Scientist: How does a nanobody grip a helical surface where greasy leucines and valine lie among histidines, glutamines and charged side chains? That is the problem at this site on MlaD, an ABC-type transporter subunit from Bradyrhizobium.

The target sequence is: MDRAMLERHLGIAERHAAQGREHLDQQEQLIAELDRNGHDTAEAIRVLTTLRQTQTLHEQDVERLLNELEN

The starting nanobody is: EVQLVESGGGVVQPGGSLRLSCAASGFTINENIMYWYRQAAGIERELIASIYDDGETYYVDSVKGRFTISRDNSENTMYLQMNSLRAEDTGLYYCASLQHNLGDGYYRLTIYWGQGTLVTVSS

Colleague: Every structure and binding effect here, however plausible, is computed rather than measured. Numbering is sequential along each chain. Each step mutates the current lead, the best binder so far.

Scientist: Binder Asp54 pairs with target Arg15, and both it and binder Tyr58 hydrogen-bond to target His16. What about aspartate 54 to glutamine with tyrosine 58 to isoleucine?

Colleague: Predicted affinity is about the same, so the lead stands. Those bonds go, but Ile58 rests against target Leu57, His58 and Asp61. A new salt bridge from binder Asp61 to target Arg64 may help compensate.

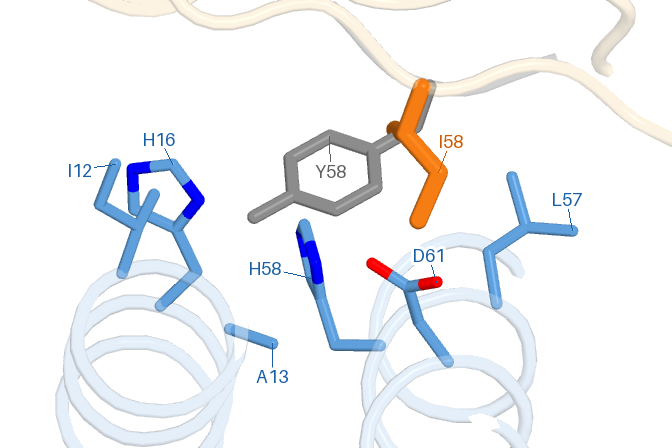
Tyrosine 58 to isoleucine, old side chain gray and new orange, with target residues including His16 and Leu57 in blue. Throughout, dashed lines are the polar contacts of just the one model drawn; the text follows the consensus of the predictions, so the two can differ.

Scientist: Binder Ile111 lies against target Val47 and Thr50. What does isoleucine 111 to histidine do?

Colleague: Predicted affinity is lower. Histidine keeps both neighbors, but its polar ring probably suits their methyl groups less well.

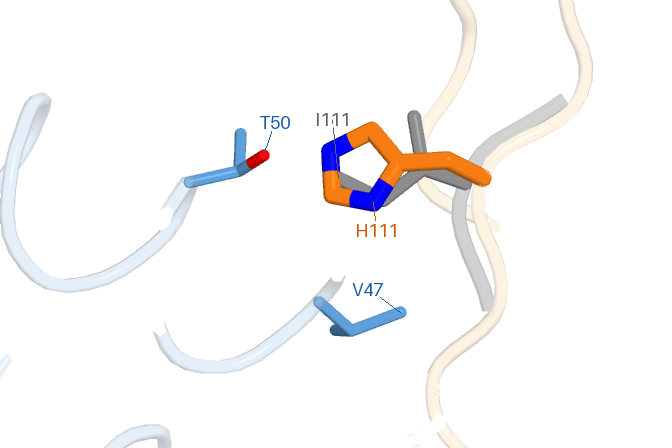
Isoleucine 111 to histidine, with target Val47 and Thr50.

Scientist: And leucine 109 to isoleucine, where the leucine touches target His23?

Colleague: The prediction hardly moves, so leucine stays. Isoleucine also reaches target Val47 and Leu51, while binder Leu98 loses that leucine, perhaps an even trade.

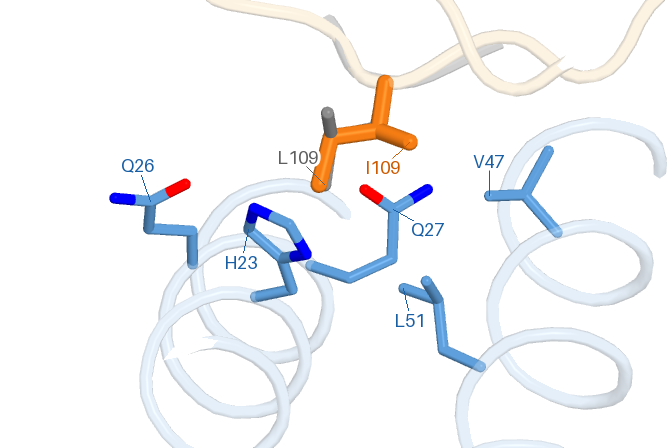
Leucine 109 to isoleucine, with target His23, Val47 and Leu51.

Scientist: Binder Leu98 sits against target Leu51. How does leucine 98 to asparagine fare?

Colleague: It gives lower predicted affinity. Asparagine only grazes target Thr50 and Leu51, suggesting that the nonpolar contact matters.

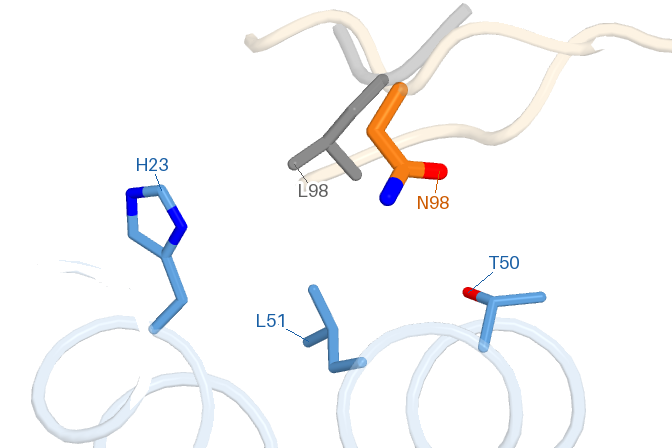
Leucine 98 to asparagine, with target Thr50 and Leu51.

Scientist: Back at the contact with target His23, what about leucine 109 to asparagine?

Colleague: Predicted affinity comes out lower. Asparagine hydrogen-bonds to target Gln27, which apparently cannot repay the lost packing.

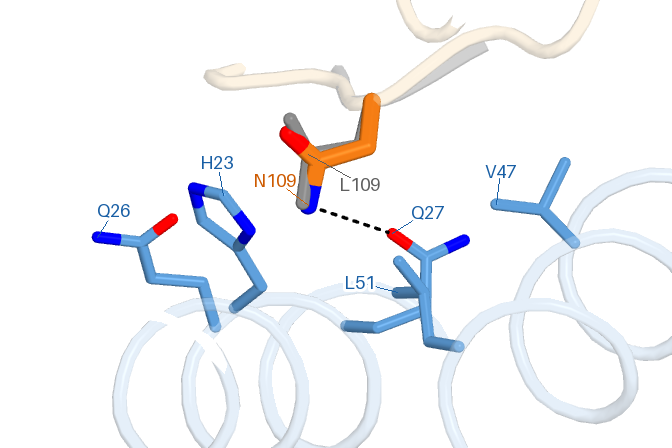
Leucine 109 to asparagine, with target His23 and Gln27.

Scientist: Binder Gly103 has no lasting partner on the target. What follows from glycine 103 to arginine?

Colleague: Predicted affinity is higher, and this becomes the current lead. Arginine forms a salt bridge with target Glu43, probably giving the binder's CDR3 loop an extra anchor.

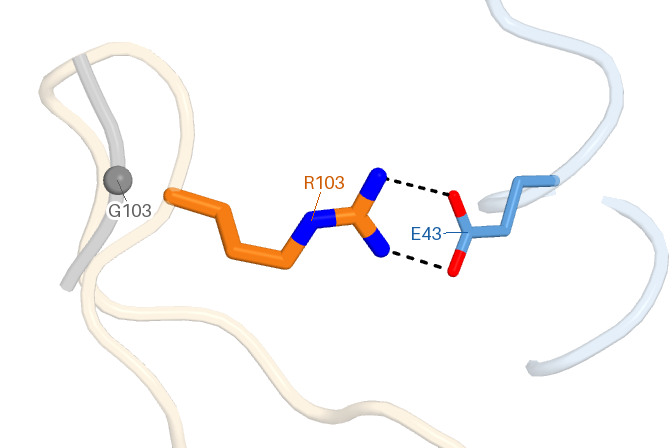
Glycine 103 to arginine, with target Glu43.

Scientist: Binder Arg108 leans on target Leu30. What happens with arginine 108 to serine?

Colleague: That lowers predicted affinity. Serine still touches Leu30, but binder Arg103 loses target Glu43 and binder Tyr106 loses target Leu34. Arg108 may therefore help position the loop.

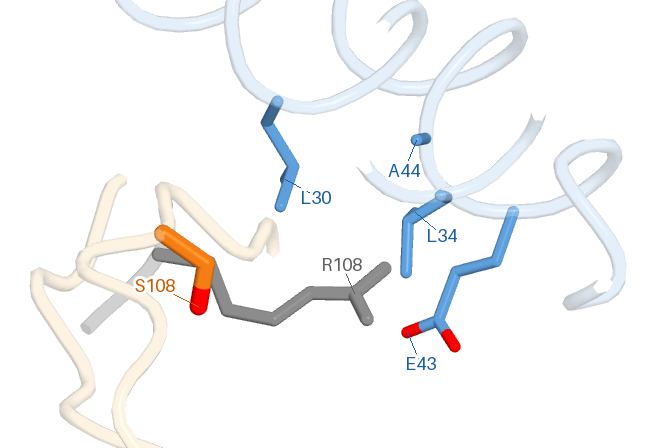
Arginine 108 to serine, with target Leu30, Leu34 and Glu43.

Scientist: In the current lead, Leu109 contacts target His23 and Leu51. What about leucine 109 to serine?

Colleague: Predicted affinity is far lower. No reliable bound arrangement emerges, so there are no contacts to interpret. A small polar residue plausibly leaves a hydrophobic space unfilled.

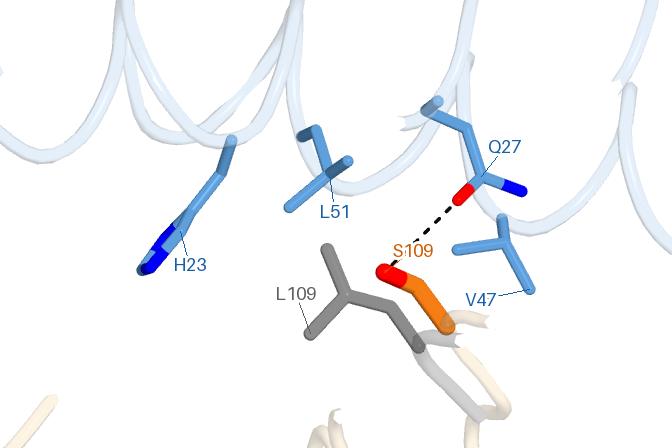
Leucine 109 to serine, with target His23 and Leu51.

Scientist: Binder Tyr58 hydrogen-bonds to target His16 and also touches Leu57, His58 and Asp61 there. And tyrosine 58 to leucine?

Colleague: Here predicted affinity is lower. Leucine keeps all but His16, and binder Tyr35 and Leu109 lose some packing. Isoleucine also gives up His16 in the earlier pair, at no net cost, so that loss alone is an uncertain explanation.

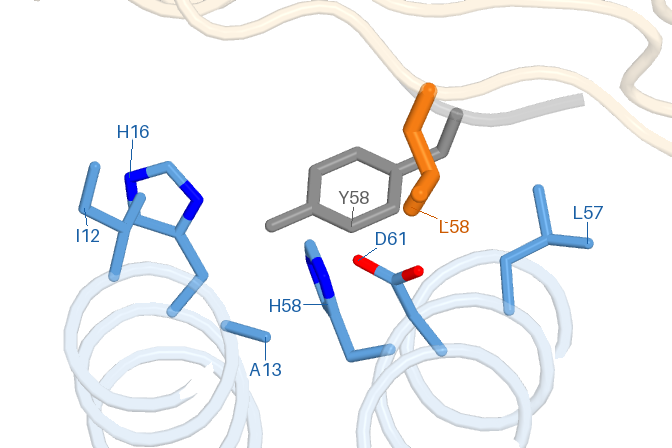
Tyrosine 58 to leucine, with target His16, Leu57 and His58.

Scientist: What does isoleucine 111 to phenylalanine do at the contact with target Val47 and Thr50?

Colleague: Predicted affinity is higher, and Phe111 joins the lead. The ring keeps both and reaches target Leu51, probably filling this nonpolar patch better. Binder His100 also gains a hydrogen bond to target Gln26, although binder Tyr37 loses its bonds to target Thr50 and Gln53.

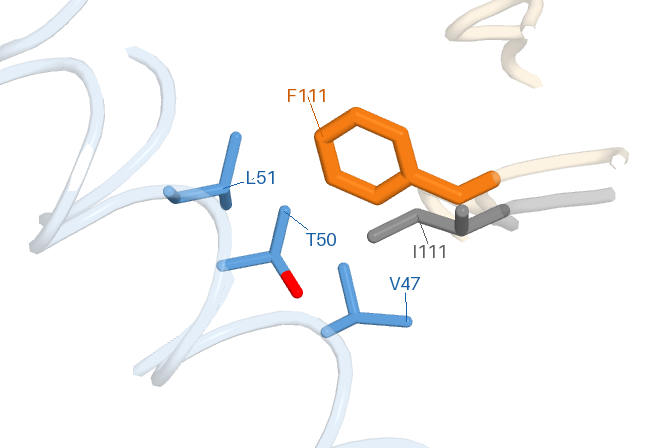
Isoleucine 111 to phenylalanine, with target Val47, Thr50 and Leu51.

Scientist: Binder Tyr52 nestles among target His16, Gln19 and His58, hydrogen-bonding to the last, while binder Asp53 skims Gln19. What about tyrosine 52 to threonine with aspartate 53 to glutamine?

Colleague: The pair has lower predicted affinity. Both new residues only brush the target, and binder Glu56 replaces Asp54 as the partner of target Arg15. Losing the ring is a plausible cause, but neither mutation is isolated.

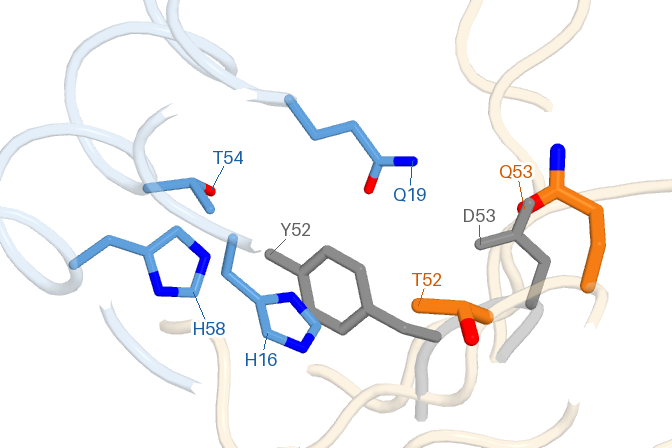
Tyrosine 52 to threonine and aspartate 53 to glutamine, with target His16, Gln19 and His58.

Scientist: Binder Thr110 just reaches target Glu43 and Val47. And threonine 110 to valine?

Colleague: Predicted affinity is essentially unchanged, and the lead keeps threonine. Valine only skims Val47, consistent with a peripheral position.

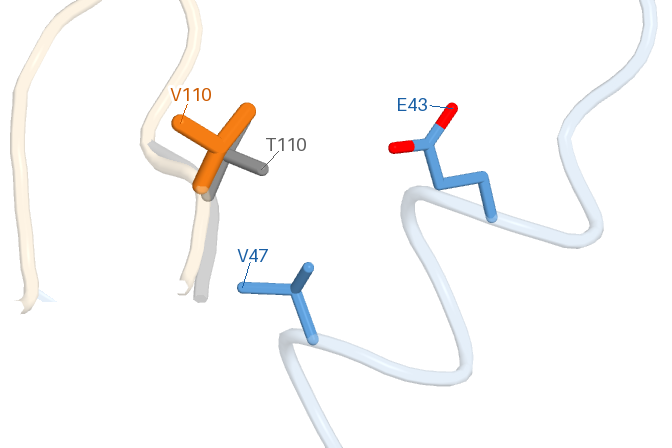
Threonine 110 to valine, with target Glu43 and Val47.

Scientist: Binder Ile33 lightly touches target Gln19 and His23. How does isoleucine 33 to threonine fare?

Colleague: Its predicted affinity is lower. Threonine retains only a faint touch on Gln19, and such marginal contacts do not explain the result.

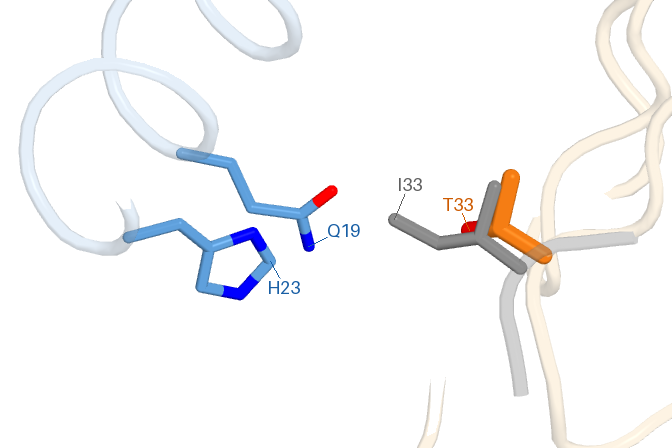
Isoleucine 33 to threonine, with target Gln19 and His23.

Scientist: Binder Tyr106 covers target Leu30, Glu33, Leu34 and His39, hydrogen-bonding to target Asn37 and His39. What about tyrosine 106 to phenylalanine?

Colleague: Predicted affinity holds level, and tyrosine stays. Phenylalanine lies against all those residues without the hydrogen bonds, so the ring seems to do most of the work.

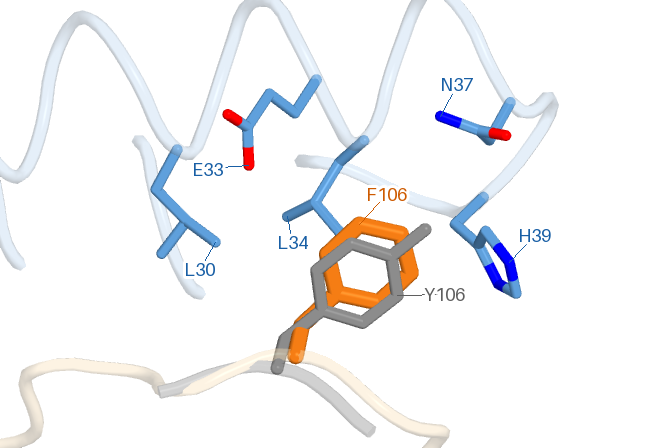
Tyrosine 106 to phenylalanine, with target Leu30, Leu34, Asn37 and His39.

Scientist: Consider tyrosine 52 to phenylalanine with phenylalanine 111 to leucine. The former position bonds to target His58, and the latter spans target Val47, Thr50 and Leu51.

Colleague: Together they give far lower predicted affinity. Phe52 still contacts target His16 and His58 but lacks the hydrogen bond, Leu111 keeps only Thr50, and binder His100 loses target Gln26. Either mutation, or both, could be responsible.

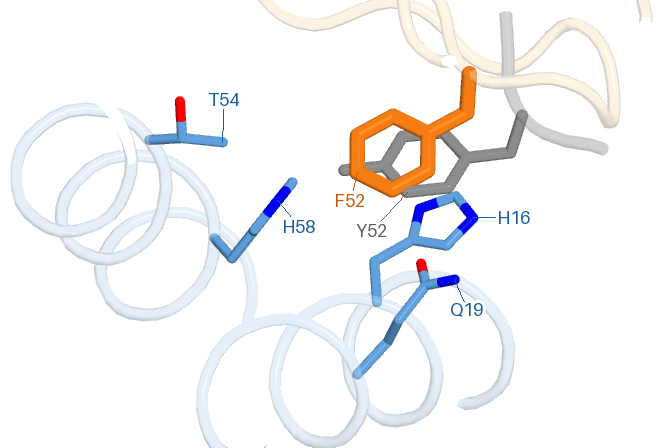
Tyrosine 52 to phenylalanine, with target His16, Gln19 and His58.

Scientist: Binder Arg103 pairs with target Glu43, and binder Leu109 meets target His23 and Leu51. What of arginine 103 to asparagine with leucine 109 to threonine?

Colleague: Predicted affinity is much lower. The salt bridge disappears, and threonine makes only glancing contacts. Earlier steps suggest both losses matter, though their shares are unknown.

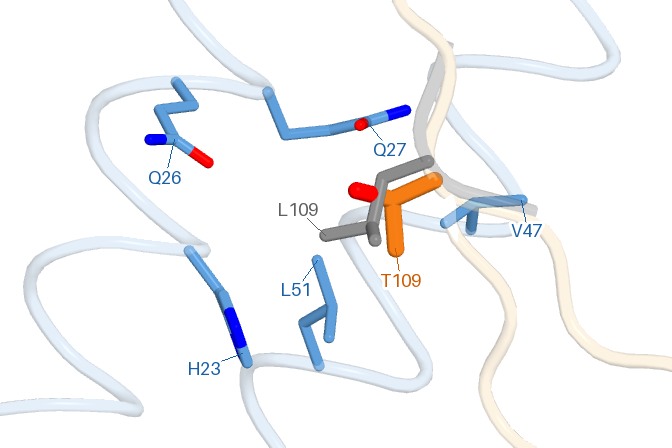
Leucine 109 to threonine, with target His23, Gln27 and Leu51.

Scientist: Returning to the ring over target Leu30, Glu33, Leu34 and His39, what does tyrosine 106 to histidine do?

Colleague: It lowers predicted affinity. Histidine keeps the helix contacts but loses target Asn37 and His39. Since phenylalanine is tolerated, the smaller, more polar ring is a likelier cause than the missing hydroxyl.

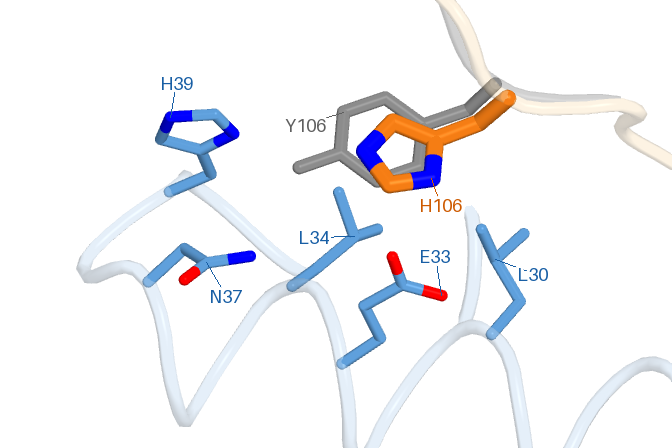
Tyrosine 106 to histidine, with target Leu30, Leu34, Asn37 and His39.

Scientist: Binder Gln99 has no stable target contact, and binder Thr110 grazes target Glu43 and Val47. What about glutamine 99 to asparagine with threonine 110 to valine?

Colleague: Predicted affinity is higher, and both enter the lead. Neither holds onto the target, but binder Arg108 gives up target Leu34 and forms a salt bridge with Glu43, suggesting a shift in the loop. Valine alone is neutral, which points to Asn99 or the combination.

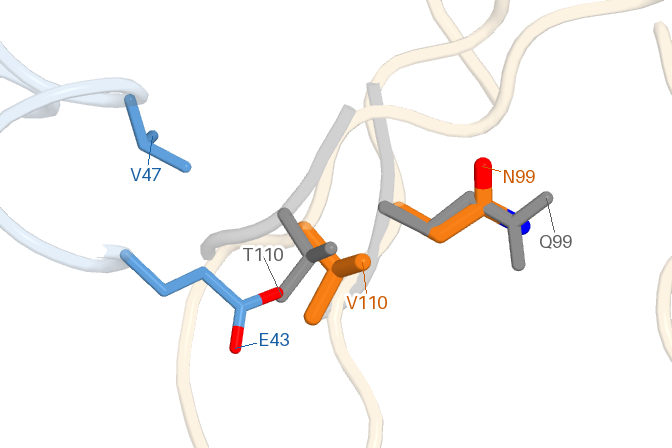
Glutamine 99 to asparagine and threonine 110 to valine, with target Glu43 and Val47.

Scientist: Which design is best overall?

Colleague: The one combining glutamine 99 to asparagine, glycine 103 to arginine, threonine 110 to valine and isoleucine 111 to phenylalanine. Its predicted affinity is far higher than the starting design's, and its interface is modelled with confidence.

Its sequence is: EVQLVESGGGVVQPGGSLRLSCAASGFTINENIMYWYRQAAGIERELIASIYDDGETYYVDSVKGRFTISRDNSENTMYLQMNSLRAEDTGLYYCASLNHNLRDGYYRLVFYWGQGTLVTVSS

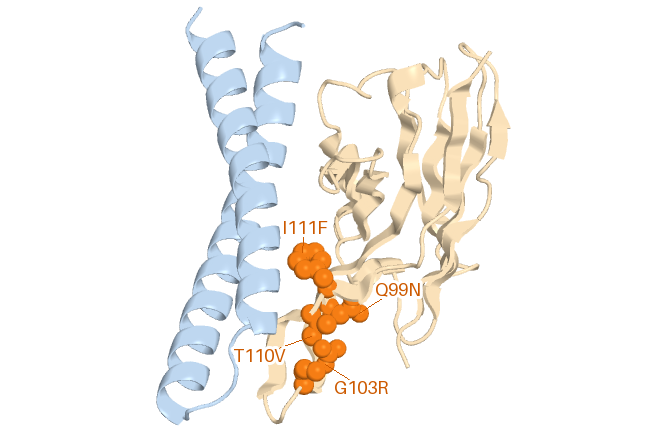
The final complex, target pale blue and binder pale orange, with side chains that differ from the start as orange spheres.

Scientist: So what does this target want from a binder?

Colleague: The predictions favor hydrophobic bulk from CDR3 against target His23, Val47, Thr50 and Leu51: leucine at binder position 98, leucine or isoleucine at 109, and phenylalanine at 111. They favor tyrosine or phenylalanine at 106, over target Leu30 and Leu34, and arginines at 103 and 108, within reach of target Glu43.

Near target His16 and His58, they support keeping binder Tyr52 and Tyr58, though the evidence for 52 comes only from paired mutations and that for 58 is mixed. They chiefly argue against putting small or polar residues in place of the binder's nonpolar ones at 33, 98, 109 and 111, even when a new hydrogen bond is on offer.